# Shaping a nanobody against a class 3 lipase

The target is a class 3 lipase from Methylacidiphilum kamchatkense, or possibly one domain of it: MKRRAGVIGRTGLFKVIKELGEDSGQLRLHLVGHSMGAIVYTLACKKLAEAGSDFKPASLTLLQGAFTHYGFGKDVNVKGITDGPYRVVVETDAVAGSIAVTFSKYDEALHVLYAIAQRLARDIVRPFFIGDRDDPYGAIGANGAQKTPEAEEIALDTSPKVYTFAKGSVYNLNGKEAIQNHGDVTNEAIAAVLLSAAESC

The starting binder is a nanobody: EVQLVESGGGLVQAGGSLGLSCSASGLTFSTYNMGWYRQAPGKQREFVARIRTDGSIYYADTVKGRFTISRDNAKNTVYLQMNSLKPEDTAVYYCSSDNLSTPAYWGQGTLVTVSS

This is the structural model for those sequences.
Amino acid sequence: MKRRAGVIGRTGLFKVIKELGEDSGQLRLHLVGHSMGAIVYTLACKKLAEAGSDFKPASLTLLQGAFTHYGFGKDVNVKGITDGPYRVVVETDAVAGSIAVTFSKYDEALHVLYAIAQRLARDIVRPFFIGDRDDPYGAIGANGAQKTPEAEEIALDTSPKVYTFAKGSVYNLNGKEAIQNHGDVTNEAIAAVLLSAAESC
Amino acid sequence: EVQLVESGGGLVQAGGSLGLSCSASGLTFSTYNMGWYRQAPGKQREFVARIRTDGSIYYADTVKGRFTISRDNAKNTVYLQMNSLKPEDTAVYYCSSDNLSTPAYWGQGTLVTVSS
């Protein structure tokens, strides 16, 4: 059992991951983040990408992620954004396998509260549609990765099944039926996704 | 044996320009993504630019608009044209190559010094 390095804080996570990969040489690391936790692991991947790390996580799975749906976007051209804050993760193939993103229109916390909170932090706009795919303030866990050329949408089946996740691809897993609220991420449909990500390497 | 050899580094005044090149051998060049990274003394290596096999290009925010990456598959060479250079661009610049099937290959680096 590997001895855990001392905890330095969130800014040190990518260094811990890098050290573990360098020490093992054969470590296959599958990162899974829910809600705000999706930010933590996506940022760690960004730091690894920026450093040109030889170690790459084997997969990244984001369950109802609480960050901008333009996070991996390319040529977004909305709100003065050219590329999403985590675009480098996709561009440099920082994840050796796939990036899987669950989203659900029934996640009210991300569709409504996230989109409203982003507006209140900036300026109030009279919106026609709040939190949907056309909303510049939409969340990735509400709508999937938007303006992301590598992204392919597939249904998140309520029954367990085997998914084939191609390397270097992003998958928008539509949880319309399998994810009925923000916390609904511990069911059999999700377990099948995690297993498939591990086996697709 | 895969070899990546950078050239074109040197001393240049702030505001000036410099062109780097990286010659690749021992690989089927057209099937590899090519990139540039840099490492300043005492700092972590950082991403600069990447050009994929399909020609798509990505730059770090710190160099966007000033640097241009290109490739010539006939010559097995990737280039980095650096304009409007700043003292903070001073670093050893490394060429890299990768695909999803193999670990990245790295060159030995070429030093770029931007005097203030």

Numbering runs sequentially along each chain, not by an antibody scheme. Every structure and every reported effect on binding is a computational prediction, not an experimental measurement.

The site includes two helical patches on the target, around Glu50 and from Arg87 to Thr92, and loops bearing Lys56, Asp83, Asp93 and Lys167. The nanobody's framework meets the first patch, CDR2 meets the second, and CDR3 reaches toward target Asp93 and Lys167. Each design is built on the incumbent, the best so far, and compared with it.

## CDR3 and the surroundings of target Asp93

What happens when binder Pro103 goes to Leu and Ala104 to Pro? The design ranks far lower. Neither original residue keeps steady contact with the target, so lost contacts cannot explain this. Moving a proline may reshape CDR3, though the variant's placement is too uncertain to tell.

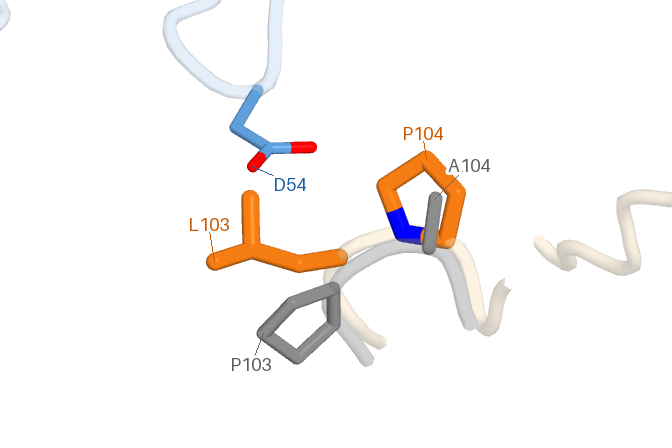
Pro103 to Leu and Ala104 to Pro near target Asp54, with old side chains gray, new ones orange and target residues blue. Dashes in these pictures mark polar contacts in a single prediction; the text follows the consensus of the predictions, so the two can differ.

How about Arg52 to Gln, Asp98 to Glu and Leu100 to Phe? The calculation strongly disfavors them and finds no reliable pose. In the incumbent, Arg52 forms a salt bridge with target Asp93 and hydrogen bonds to the backbone of target Val90 and Glu91. Glutamine cannot supply that charge, while Glu98 would keep an acid near Asp93, against which binder Leu100 also rests.

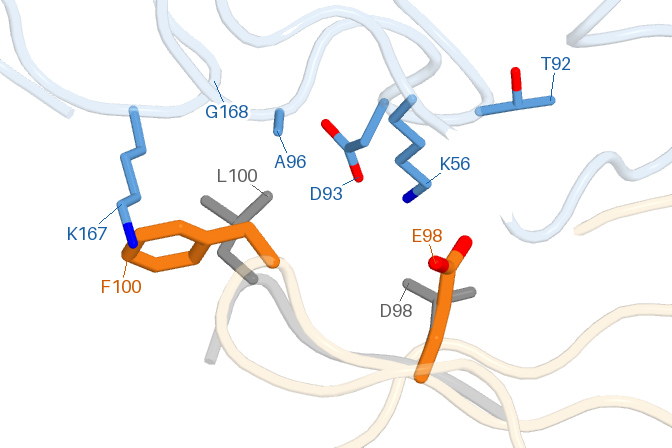
Leu100 to Phe and Asp98 to Glu, laid onto the incumbent's pose beside target Lys56, Asp93 and Lys167.

And Ile57 to Thr with Asp98 to Asn? The modelled interaction gets stronger, and this becomes the incumbent. Neutral Asn98 only grazes target Lys56, Thr92 and Asp93, but plausibly relieves the repulsion between two aspartates. Position 57, previously without a steady partner, gains a backbone hydrogen bond to target Lys74. Binder Gln44 also settles against target Ala51, and binder Leu100 against target Gly168. Either replacement could be responsible.

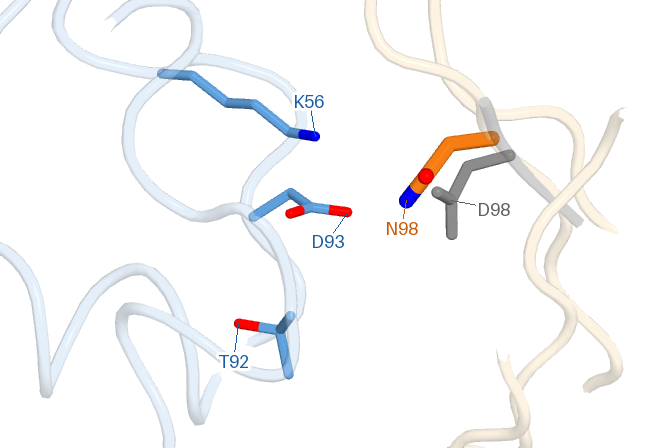
Asp98 to Asn beside target Lys56, Thr92 and Asp93.

What follows from Arg52 to Lys, Asn98 to Asp and Asn99 to Gln? This design underperforms badly in silico, with no trustworthy placement. Asn99 has no steady contact to lose. However, Asp98 presumably restores the repulsion with target Asp93, and lysine, though still positive, cannot spread hydrogen bonds as widely as arginine does.

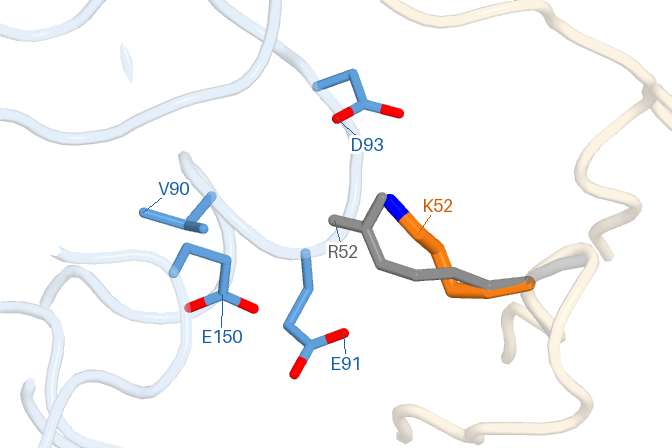
Arg52 to Lys, overlaid on the incumbent's pose near target Val90, Glu91 and Asp93.

## The Glu91 helix and the Lys167 loop

Suppose binder Tyr58 goes to Asn and Leu100 to Ile: what then? The modelled interaction gets much weaker, and its geometry becomes uncertain. Tyr58 lies across target Asp83, Arg87, Val88 and Glu91, while Leu100 nestles against target Asp93, Lys167 and Gly168. A small amide probably cannot cover the ring's footprint, and isoleucine's branch near the backbone may fit differently.

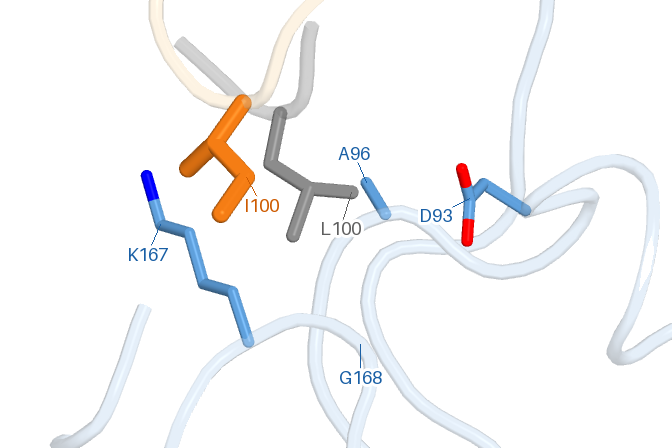
Leu100 to Ile, placed on the incumbent's pose among target Asp93, Lys167 and Gly168.

Where do Arg50 to Tyr and Leu100 to Phe land? They rank lower. Arg50 in this incumbent makes a salt bridge and a backbone hydrogen bond with target Glu91. Tyrosine instead leans on target Glu91, Thr92 and Asp93, hydrogen bonding to the last. Phe100 keeps leucine's neighbours, while framework Arg45 loses its hydrogen bond to the backbone of target Ala51. The lost polar contacts may outweigh the new ones.

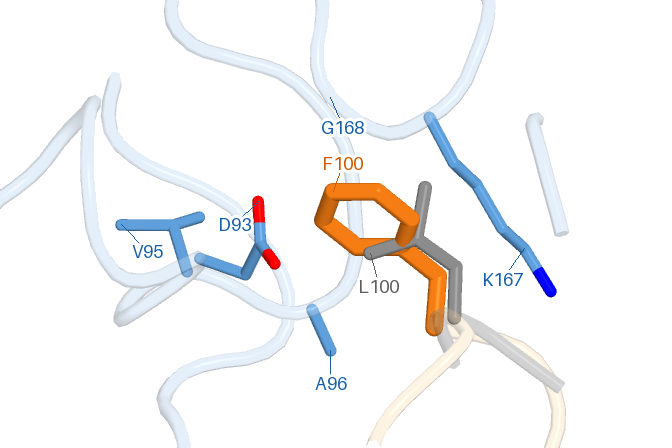
Leu100 to Phe against target Asp93, Lys167 and Gly168.

What do Arg52 to Asp, Ser56 to Gly and Leu100 to Glu bring? A far lower rank, and no dependable pose. Ser56 merely brushes target Lys74, but Arg52 and Leu100 both meet target Asp93. Making both acidic removes a salt bridge and probably adds repulsion.

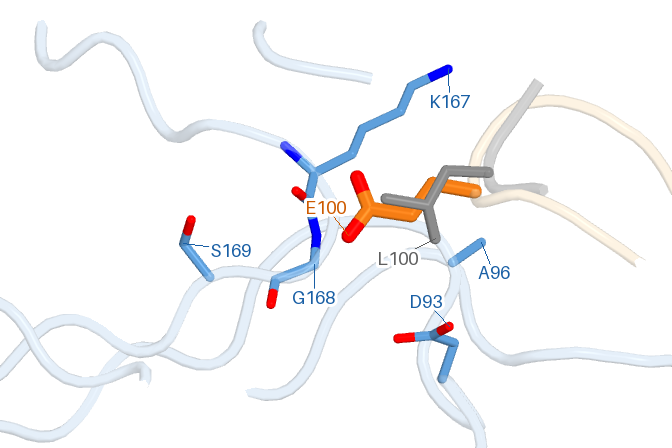
Leu100 to Glu, superimposed on the incumbent's pose near target Asp93, Lys167 and Gly168.

How does Tyr58 to Met fare alongside Leu100 to Ile? The pair is heavily disfavored by the calculation, which cannot place it securely. Methionine is hydrophobic but flexible, and may be a poor substitute for a flat ring against the target helix. Because Ile100 is present again, its effect remains entangled with the loss of tyrosine.

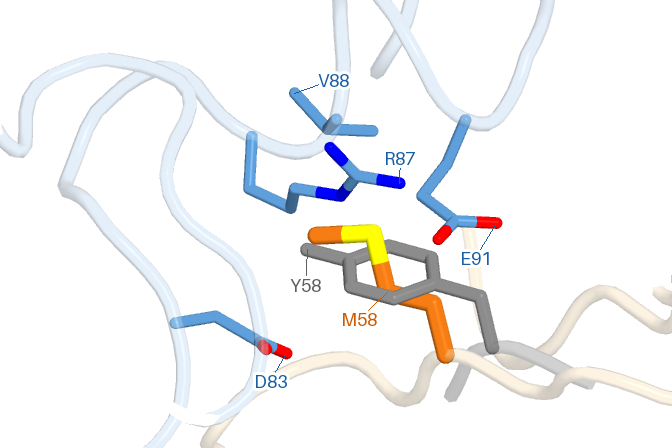
Tyr58 to Met beside target Asp83, Arg87, Val88 and Glu91.

What of Tyr58 to Ala with Leu100 to Tyr? The design falls far below the incumbent, its pose unresolved. Alanine gives up nearly all the side chain that covers target Arg87 and Val88, and tyrosine may be bulky for leucine's place beside target Lys167.

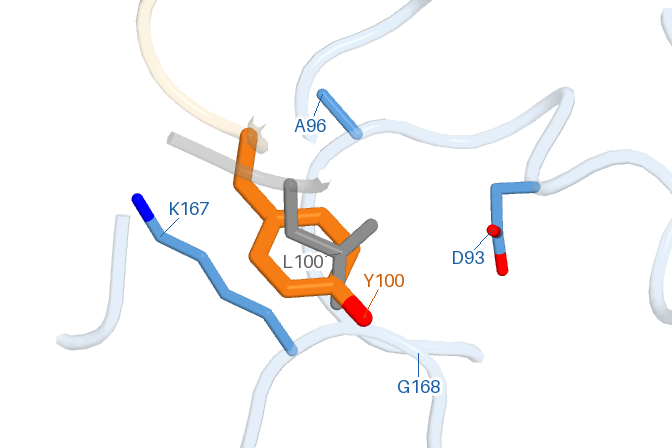
Leu100 to Tyr near target Asp93, Ala96, Lys167 and Gly168.

## CDR2 opposite target Glu91 and Thr92

What comes of binder Arg50 to Phe, Arg52 to Tyr and Leu100 to Val? The modelled interaction weakens sharply, leaving no clear arrangement. The arginines pair with target Glu91 and Asp93, so two uncharged rings would leave those acids without their salt bridges. Valine also has less reach toward the target's Lys167 loop.

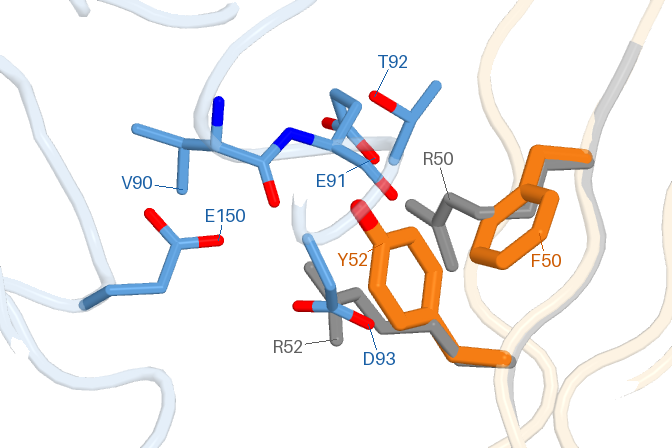
Arg50 to Phe and Arg52 to Tyr, laid onto the incumbent's pose near target Glu91, Thr92 and Asp93.

And Asn33 to Arg, Arg52 to Lys and Ser56 to Glu? They underperform by a wide margin in silico. Asn33 and Ser56 only skim target Asp93 and Lys74, respectively. Arg33 might crowd the interface, and Lys52 might miss arginine's hydrogen bonds to the target backbone, but without a credible pose the cause stays open.

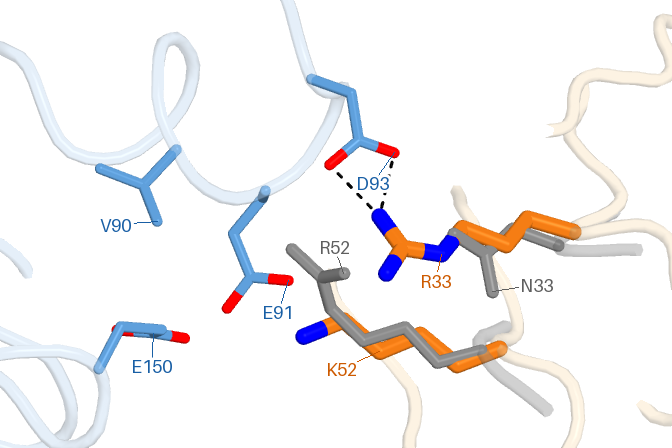
Asn33 to Arg and Arg52 to Lys near target Val90, Glu91 and Asp93.

What happens with Thr31 to Ser, Arg50 to Ile and Arg52 to Lys? The design ranks far higher and becomes the incumbent. Ile50 gives up arginine's polar bonds to target Glu91 and sits against Glu91 and Thr92. Lys52 takes over the salt bridge to Glu91, in place of Arg52's bonds to Asp93 and the target backbone. Position 31 has no steady contact either way. Since the earlier Lys52 designs retain Arg50, lysine may suit this site only beside a smaller, uncharged neighbour, although no design isolates that pairing.

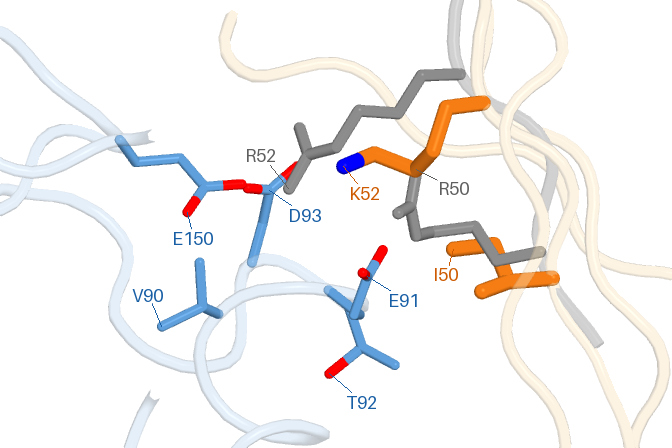
Arg50 to Ile and Arg52 to Lys facing target Glu91, Thr92 and Asp93.

## The centre and rim of the interface

How do binder Thr57 to Ile, Tyr58 to Arg and Leu100 to Pro perform? The calculation disfavors them strongly and settles on no firm pose. Thr57 now only brushes target Lys74, so the other replacements seem likelier causes. Arg58 would bring a positive charge toward target Arg87, and proline both constrains CDR3 and removes leucine's reach.

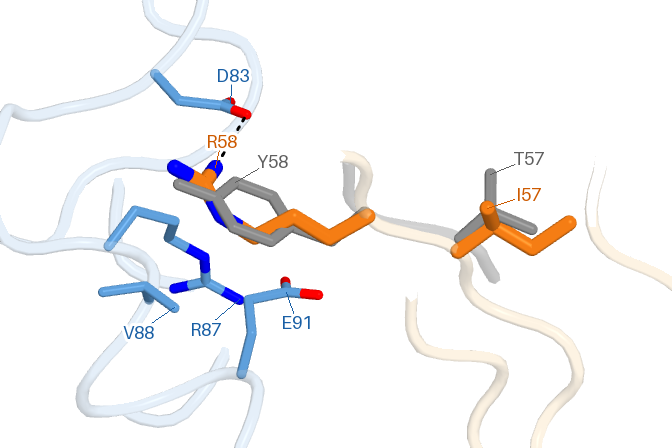
Thr57 to Ile and Tyr58 to Arg near target Asp83, Arg87, Val88 and Glu91.

What about Ile50 to Arg, Leu100 to Pro and Pro103 to Leu? The modelled interaction is much weaker, and the placement doubtful. Pro103 has no steady partner, but the other replacements remove side chains that rest on target Thr92 and Lys167, respectively. Relocating a proline may also distort CDR3.

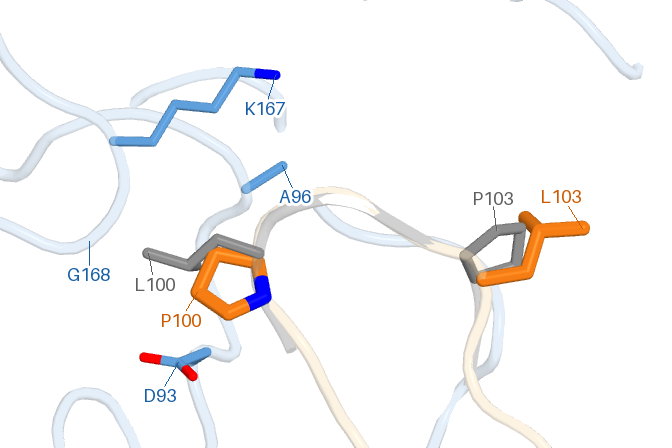
Leu100 to Pro and Pro103 to Leu, overlaid on the incumbent's pose near target Asp93, Lys167 and Gly168.

Where do Phe29 to Val, Ile50 to Arg and Ala104 to Asp lead? Far down the ranking, with no convincing pose. Of the original residues, only Ile50 steadily touches the target, at Glu91 and Thr92. Arginine beside Lys52 may crowd two positive charges together, though the other replacements could disturb the binder's own loops.

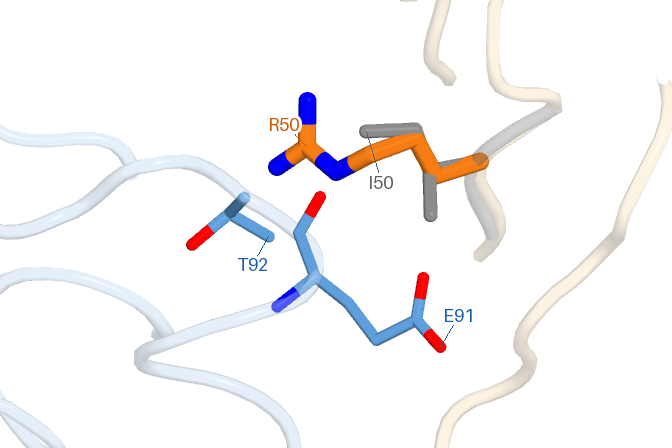
Ile50 to Arg, set on the incumbent's pose beside target Glu91 and Thr92.

## The whole interface

The best design overall carries Thr31 to Ser, Arg50 to Ile, Arg52 to Lys, Ile57 to Thr and Asp98 to Asn: EVQLVESGGGLVQAGGSLGLSCSASGLTFSSYNMGWYRQAPGKQREFVAIIKTDGSTYYADTVKGRFTISRDNAKNTVYLQMNSLKPEDTAVYYCSSNNLSTPAYWGQGTLVTVSS

It far outperforms the starting nanobody in silico, and its interface is predicted with moderate confidence.

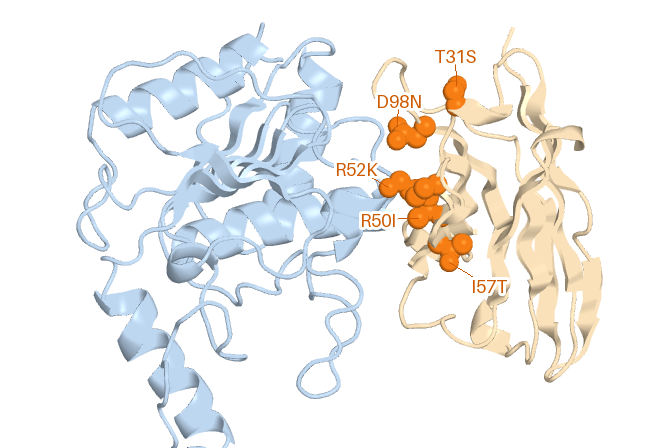
The final complex, with the target pale blue, the binder pale orange and side chains that differ from the start as orange spheres.

So what does this target want? The predictions favor a compact hydrophobic side chain at binder position 50, against target Glu91 and Thr92, with a positive one at 52 to pair with Glu91. They favor a neutral amide at 98, which in the final model hydrogen bonds to target Lys56. They also favor keeping aromatic Tyr58 on the helix and aliphatic Leu100 on the Lys167 loop, though neither is ever replaced alone.

The untested framework supplies the rest: binder Tyr37, Arg45, Phe47 and Trp106 hold the target stretch from Glu50 to Asp54, and binder Lys64 pairs with target Asp83. As far as combined replacements can show, the predictions argue against acids facing target Asp93, Arg50 together with Lys52, and new prolines in CDR3.